# Exploring a minibinder for a YdhG-like protein

The target is a YdhG-like domain-containing protein from Rhodobacterales.

Target sequence: MARFDTHDAYLASLPDDQRAALETLRAQIRAAAPEADEMFSYGIPAFRVGPGKGPGKRPGKGKVLVGYAAMKQHCGFYVFEGDLVGRFADRLAAFSIAQGAVRFTPDHPIPAALVAQMVAARRAKIG

Starting minibinder sequence: DIQREVDDVFDRVLNALSKEENPSEDIKRRYYRTLRRYMRGADDLEEIYREFRSVLEEVERELRQ

In silico complex, binder last:
């Protein structure tokens, strides 16, 4: 069912501006969580931290860390935890936010330091 | 604004699915079919909304079990 087998293939399918913005975000995530592996979570590109660790995890599953996607009118950064997005609400005032997600556009990316902080916060929560 | 409504329901569906359930094959098939249309930017936004809404309700019902 997956349309794309890799993040590279997914990104290559995008218009240039979205591809460039999401390649930057991908690099920022990799820098903030170098132990995470690239994967797809329910059809969107995402990152997973090793199997069987932390509260609520089962052997062989791992925990989804963060993800990203291009939509028709925006890009999404997904942290999969509504409380976490709420913790950063003041710093995300210039962005549209949803439960577990931050929406941005190629011409208004999420600041690199903020991405790193959100990834670190999510990483700490999943153990 | 129907585009905003679709974006919102998709984010809710994705969040619900991220809670690591084994959704039924019917839910997965409907989700992936709708996801492909949404990601492609298809124009039938009201139908995409209804499909994601239906998936969301079914996933949330499964999570309560």
């Amino acid at each position: 069912m997956a349309r794309f087998d890799t993040h590279d293939a997914y990104l290559a399918s995008l218009p240039d501006d979205q591809r460039a913005a999401l390649e930057t975000l991908r690099a920022q995530i990799r820098a903030a969580a170098p132990e995470a592996d690239e994967m797809f979570s329910y059809g969107i590109p995402a990152f997973r931290v090793g199997p069987g660790k932390g509260p609520g995890k089962r052997p062989g599953k791992g925990k989804v860390l963060v993800g990203y996607a291009a939509m028709k009118q925006h890009c999404g950064f997904y942290v999969f935890e509504g409380d976490l997005v709420g913790r950063f609400a003041d710093r995300l005032a210039a962005f549209s936010i949803a439960q577990g997600a931050v929406r941005f556009t190629p011409d208004h990316p999420i600041p690199a330091a903020l991405v790193a902080q959100m990834v670190a916060a999510r990483r700490a929560k999943i153990g | 604004d129907i585009q905003r409504e679709v974006d919102d329901v998709f984010d809710r569906v994705l969040n619900a699915l991220s809670k690591e359930e084994n959704p039924s094959e019917d839910i997965k098939r409907r989700y992936y079919r709708t996801l492909r249309r949404y990601m492609r930017g298809a124009d039938d936004l009201e139908e995409i909304y209804r499909e994601f809404r239906s998936v969301l309700e079914e996933v949330e019902r499964e999570l309560r079990q």

Every structure here is a computed model of binder and target, and every outcome is a prediction, not a measurement.

## 1. L17I

What does L17I, in the binder's first helix, do to predicted affinity?

It leaves it about unchanged. Leu17 rests against the target's Tyr42, and isoleucine does the same. Either hydrophobic side chain seems to suit the aromatic ring. The starting sequence remains the working design.

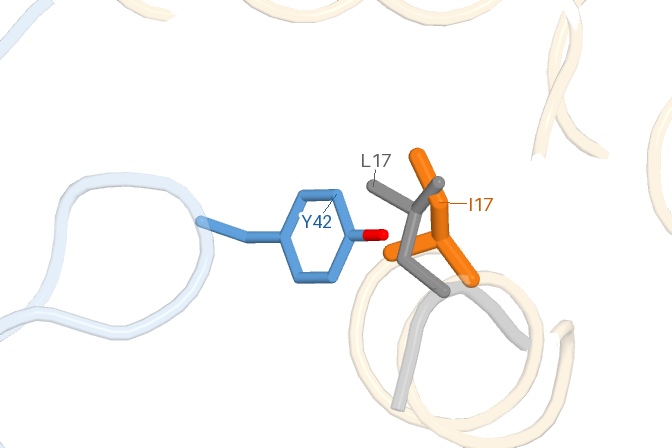
L17I beside the target's Tyr42, with the old side chain gray, the new one orange and target residues blue. In every panel, a dashed line is a polar contact in that particular model; only those that persist from model to model count as bonds in the text.

## 2. Q3R+E21D+R36K

Is the Q3R+E21D+R36K mutant predicted to bind more strongly or more weakly?

Neither; it is about equal. In the first helix, the binder's Arg3 keeps glutamine's contact with the target's Gln73 and adds a hydrogen bond to it. Loop residue 21 loses its faint touch on the target's Tyr42, while Lys36 in the second helix meets the target's Met1 as arginine does. The set is not kept.

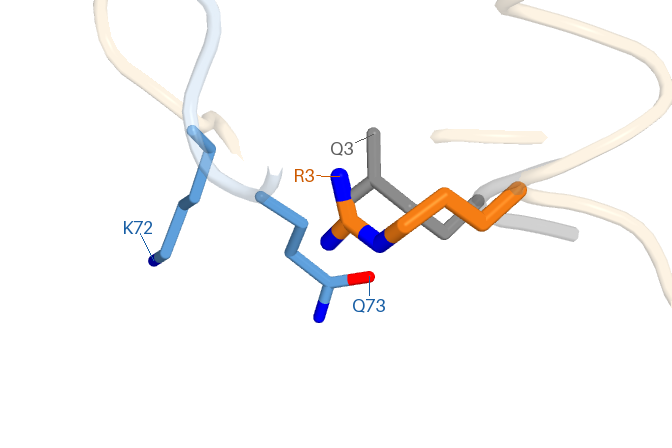
Q3R with the target's Lys72 and Gln73.

## 3. L35F

Would L35F, in the second helix, hurt how this binder sticks to the target?

No, it is predicted to help. Leu35 only grazes the target's Tyr42 and Gly43, whereas phenylalanine settles against Gly43 and Ile44. Glycine leaves its backbone exposed, and the larger, flat ring probably covers surface that leucine cannot reach. Although the binder's Leu14 loses contact with the target's Phe80, this mutant becomes the working design.

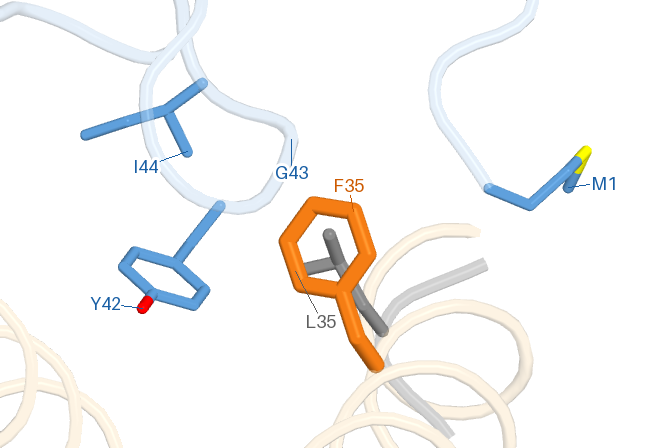
L35F with the target's Met1, Tyr42, Gly43 and Ile44.

## 4. L17S

Does L17S favour or disfavour binding in the model?

It disfavours predicted binding. Serine still touches the target's Tyr42, and the binder's Asn15 gains a hydrogen bond to the backbone of the target's Glu81. Since isoleucine is tolerated here, the likely problem is that small, polar serine covers the ring poorly. It also supports a helix less well. Leu17 stays.

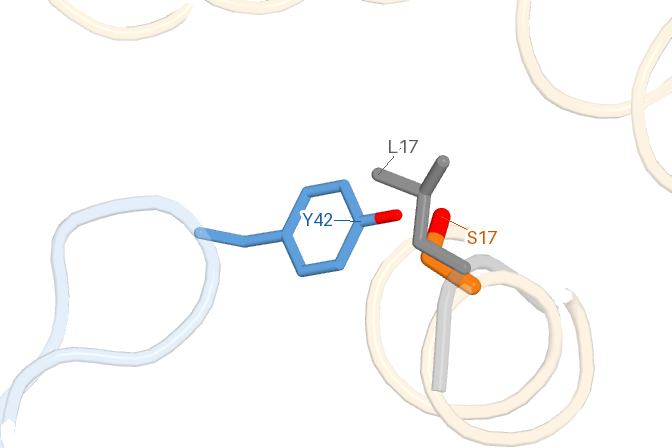
L17S beside the target's Tyr42.

## 5. D11R

How does D11R, in the first helix, affect predicted affinity?

It lowers it. Asp11 hydrogen-bonds to the target's Tyr78, lies against Ala98 and forms a salt bridge with Arg103. Arginine instead leans on Tyr78 and Gly100.

Neighbouring binder residues shift too: Asp7 leaves the target's His74, Asp8 loses its bridge to Arg103, and Leu14 leaves Tyr78. New contacts from the binder's Gln3 and Arg4 apparently do not compensate. A long, positive side chain near Arg103 probably disturbs the whole patch, and Asp11 is retained.

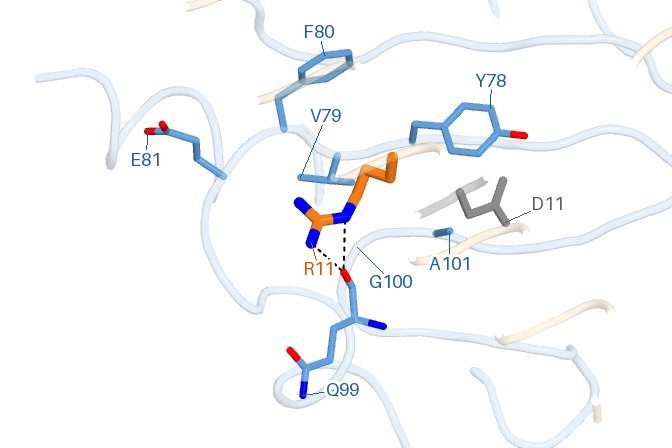
D11R with nearby target residues, including Tyr78, Phe80, Gln99 and Gly100.

## 6. R36M

Stronger or weaker: which describes the R36M mutant's predicted binding?

Neither, as the two designs come out about equal. Arg36 lies against the target's Met1, while methionine meets the target's Arg3 instead. The binder's Pro23 also slips off the target's Tyr42. A positive charge seems unnecessary at position 36, and the working design stays as it is.

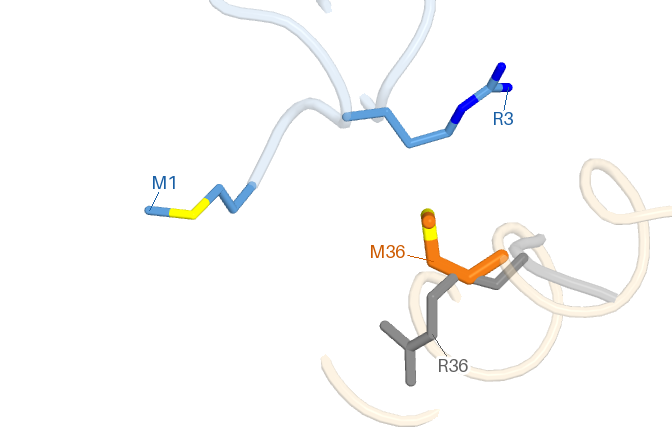
R36M with the target's Met1 and Arg3.

## 7. T34A

Would T34A, in the second helix, weaken the binder's hold?

No, it is predicted to have no real effect. Neither threonine nor alanine makes lasting contact with the target. Alanine generally suits helices better, but no benefit shows here, so Thr34 stays.

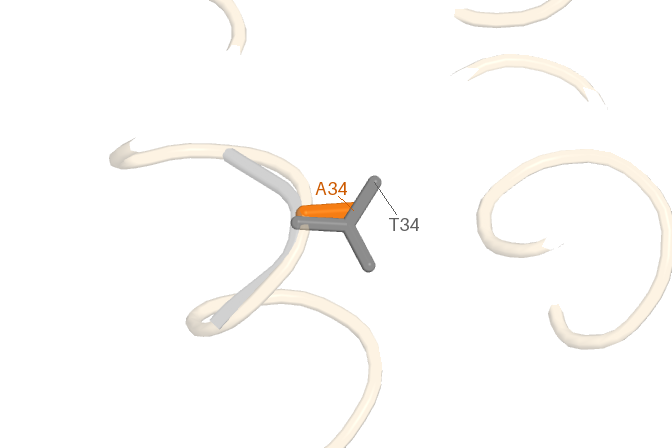
T34A, with no target residue close enough to be drawn.

## 8. K19N

Does K19N, in the first helix, work for or against predicted binding?

It does neither. Lys19 just brushes the target's Gln99, while asparagine hydrogen-bonds to the backbone of Phe80. Elsewhere, the binder's Leu14 regains Phe80 and its Pro23 loses the target's Tyr42. A new hydrogen bond may earn little when it merely replaces bonds to water. The substitution is set aside.

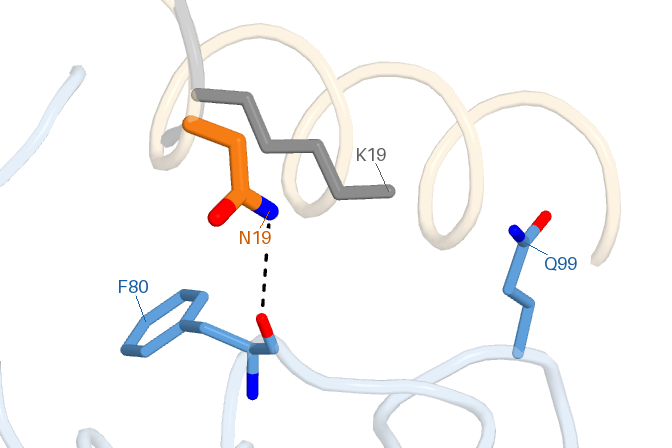
K19N with the target's Phe80 and Gln99.

## 9. D11S

What happens to predicted affinity with D11S?

It stays about the same. Serine gives up aspartate's salt bridge to the target's Arg103 and its hydrogen bond to Tyr78, but rests against Tyr78 and bonds to the backbone of Gln99. The binder's Asp8 trades its own Arg103 bridge for contact with Ala98 and a bond to the Gln99 backbone. Its Asp7 now hydrogen-bonds to the target's His74.

This polar network seems able to rearrange around a small residue. That suggests arginine's trouble at position 11 comes from its bulk or positive charge, more than from the missing salt bridge. The working design keeps Asp11.

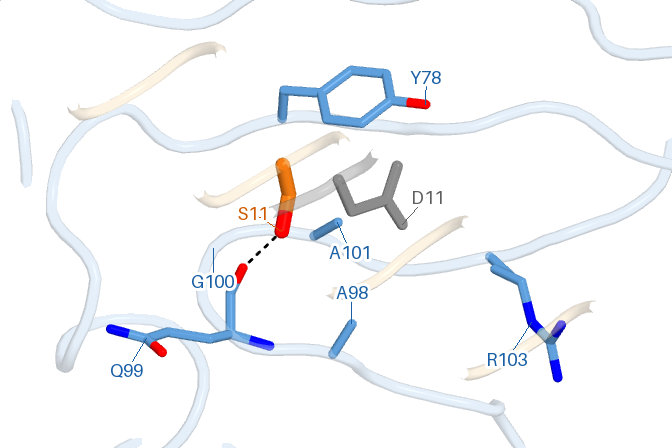
D11S with nearby target residues, including Tyr78, Ala98, Gln99 and Arg103.

## 10. S18H

Should the S18H mutant bind more strongly or more weakly?

More strongly, by prediction. Ser18, in the first helix, contacts only the target's Phe80. Histidine keeps that contact, reaches Tyr42 and Val64, and hydrogen-bonds to Ser41. Its ring offers both a flat face and polar nitrogens, which plausibly suits this mixed surface. The binder's Lys28 also takes up contact with Tyr42 as Pro23 lets go. S18H joins L35F in the working design.

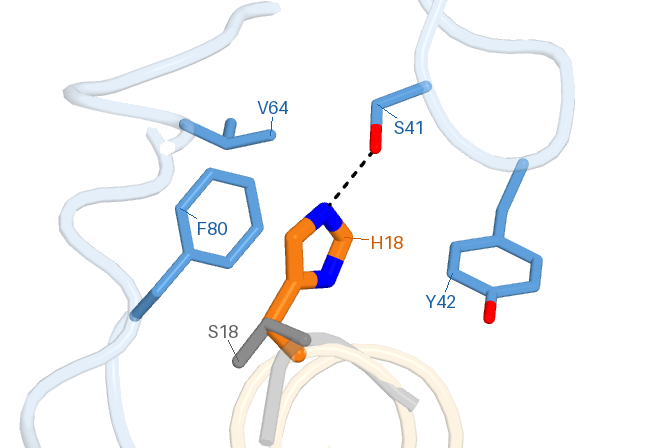
S18H with the target's Ser41, Tyr42, Val64 and Phe80.

## 11. S24P

Would S24P, in the loop between the first and second helices, harm binding?

No, little change is expected. Position 24 has no persistent contact with the target as serine or as proline. Proline restricts the backbone, which this loop appears to tolerate without benefit. Ser24 remains.

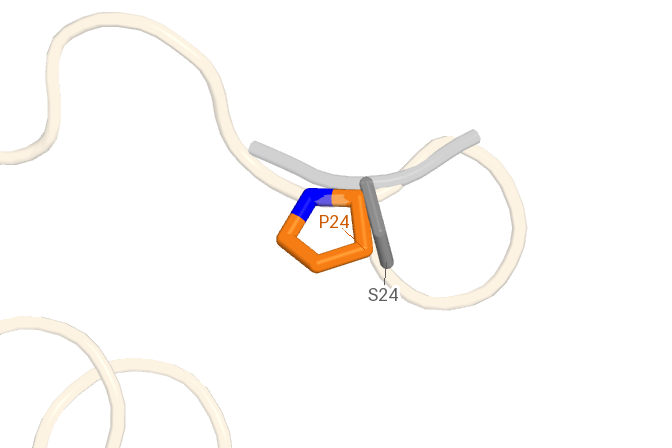
S24P, with no target residue near enough to show.

## 12. F10Y+N15H+F35L

Does F10Y+N15H+F35L favour or disfavour predicted binding?

It strongly disfavours it. In the first helix, Tyr10 keeps phenylalanine's contact with the target's Met71. His15 keeps asparagine's contact with the target's Gln99, adding Phe80 and a hydrogen bond to the Gly82 backbone. The binder's Met39 also reaches the target's Met1.

Leu35, however, gives up the ring's packing against the target's Gly43 and Ile44. Undoing L35F probably contributes to the loss, since that substitution improves the prediction alone, but the other two may share the blame. The mutant is dropped.

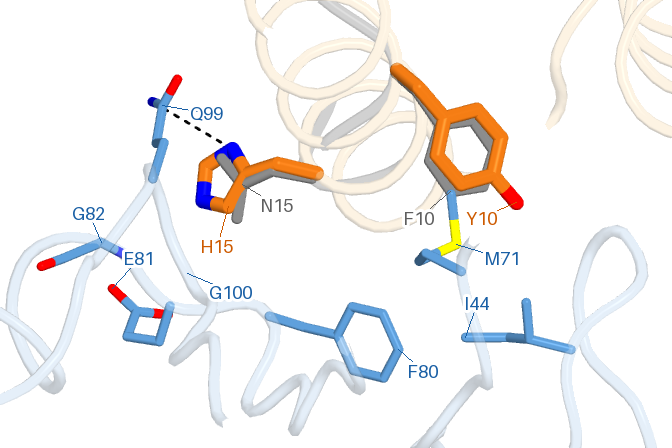
N15H and F10Y with nearby target residues, including Met71, Phe80, Gly82 and Gln99.

## 13. Q3H+L17I+E21I

What does Q3H+L17I+E21I do to modelled affinity?

It lowers it sharply. Like glutamine, His3 only skims the target's Gln73, and the faint touch on Lys72 disappears. Ile17 still meets the target's Tyr42, and position 21 stays clear of the target as glutamate or isoleucine. These contacts do not explain the loss. L17I is neutral alone in the starting design, but no substitution can be singled out here, and none is kept.

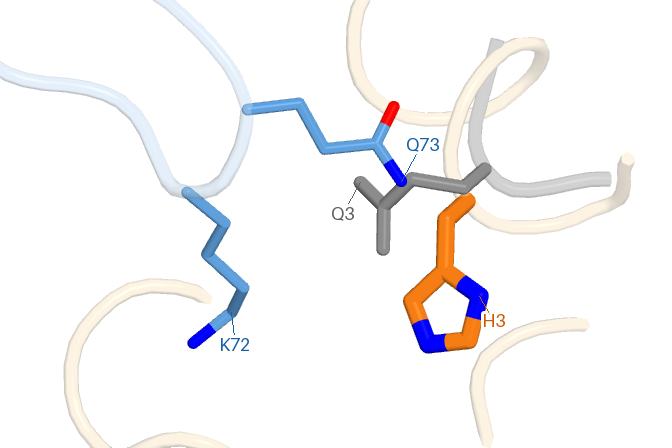
Q3H with the target's Lys72 and Gln73.

## 14. D8S

Is predicted binding stronger or weaker with D8S, in the first helix?

Neither; it is much the same. Asp8 forms a salt bridge with the target's Arg103, which serine hardly reaches. The bridge seems dispensable, perhaps because the binder's Asp11 still supplies a negative charge nearby. The working design retains Asp8.

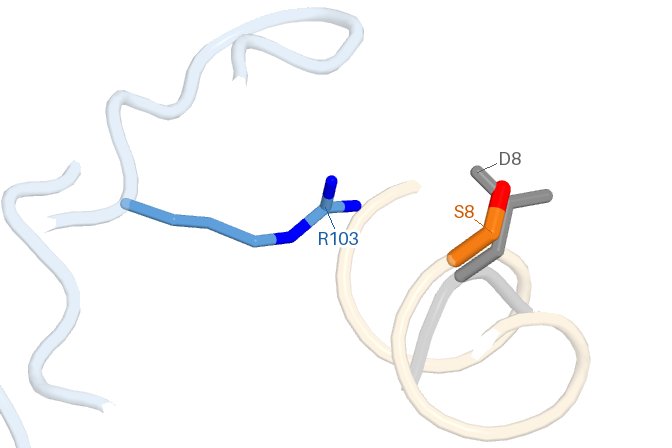
D8S beside the target's Arg103.

## 15. T34A

Would T34A hurt binding now that His18 is present?

No, again no real effect is predicted. Position 34 stays out of the interface with either side chain. The binder's Leu14 picks up contacts with the target's Ile44 and Phe80, but these bring no clear gain, and Thr34 stays.

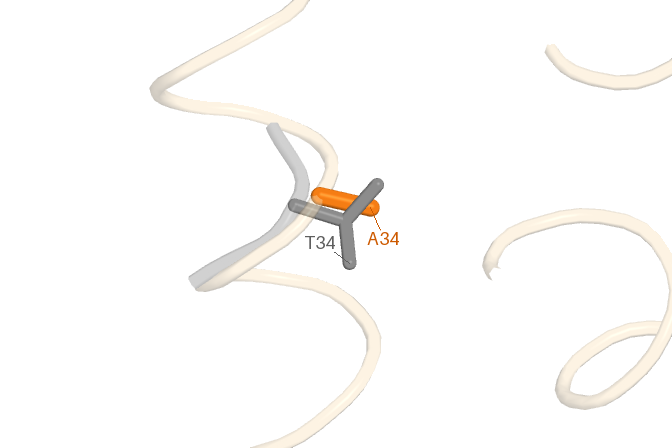
T34A, without any target residue in drawing range.

## 16. E21D

Taken alone, does E21D favour or disfavour predicted binding?

It does neither. Glu21 has no stable partner on the target, and the shorter aspartate only brushes the target's Lys61. The charges are complementary, but such a glancing encounter probably adds little. The working design is unchanged.

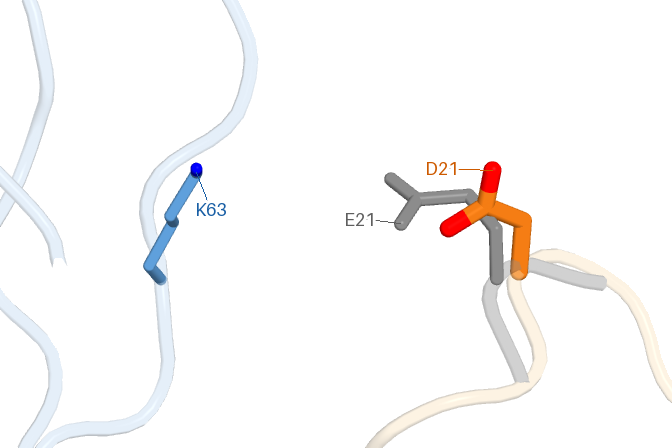
E21D near the target's Lys63.

## 17. D1S+N15L+S54A

How does predicted affinity respond to D1S+N15L+S54A?

It rises. Position 1, at the binder's amino terminus, and position 54, in its third helix, make no lasting target contact before or after. Asn15 rests on the target's Gln99, while leucine extends that contact to Phe80 and Glu81. The binder's Leu14 also regains Phe80.

Better hydrophobic cover around Phe80 is a plausible explanation, though Ala54 could also steady its helix. No mutant separates these effects, so the credit belongs to the set, and all three are carried forward.

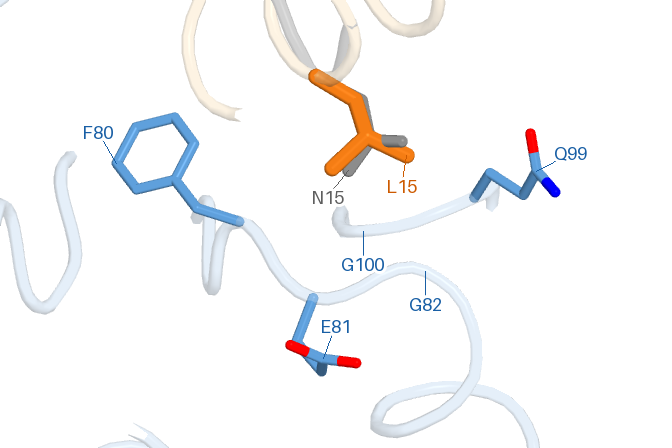
N15L with the target's Phe80, Glu81, Gly82, Gln99 and Gly100.

## The resulting design

The best design overall carries D1S+N15L+S18H+L35F+S54A. It is predicted to bind far better than the starting minibinder, and its interface is modelled with confidence.

Final sequence: SIQREVDDVFDRVLLALHKEENPSEDIKRRYYRTFRRYMRGADDLEEIYREFRAVLEEVERELRQ

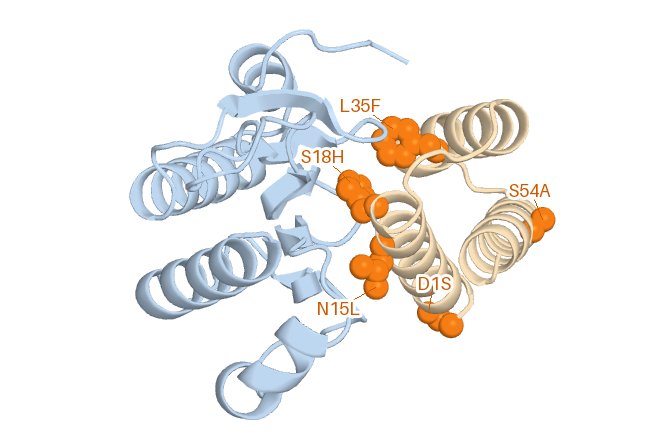
The whole final complex, with the target pale blue, the binder pale orange and side chains that differ from the start as orange spheres.

## What does this target want from a binder?

The predictions favour broad hydrophobic and aromatic coverage from the binder's first two helices. The clearest gains come from enlarging side chains that already lie near the target. Phenylalanine at binder position 35 covers the target's Gly43 and Ile44, while histidine at 18 packs against Tyr42, Val64 and Phe80 and bonds to Ser41. Position 17 is best kept hydrophobic against Tyr42. Leucine at 15 fits beside Phe80, though its benefit is seen only in combination.

The binder's Leu14 rests on the target's Ile44, Tyr78 and Phe80. Its Lys28, Tyr31 and Tyr32 surround the target's Tyr42, and its Phe10, Tyr38 and Met39 meet the target's Met71. These positions shape the modelled interface, but none is varied alone.

Near the target's Tyr78 and Arg103, the predictions favour a small polar or acidic residue at binder position 11, and serine can replace either Asp8 or Asp11. The substitutions tried at binder positions 19, 24, 34 and 36 make little difference, so an added hydrogen bond or peripheral contact does not guarantee a gain.

The models argue against arginine at 11, serine at 17 and a return to leucine at 35. They also strongly disfavour the combinations F10Y+N15H+F35L and Q3H+L17I+E21I.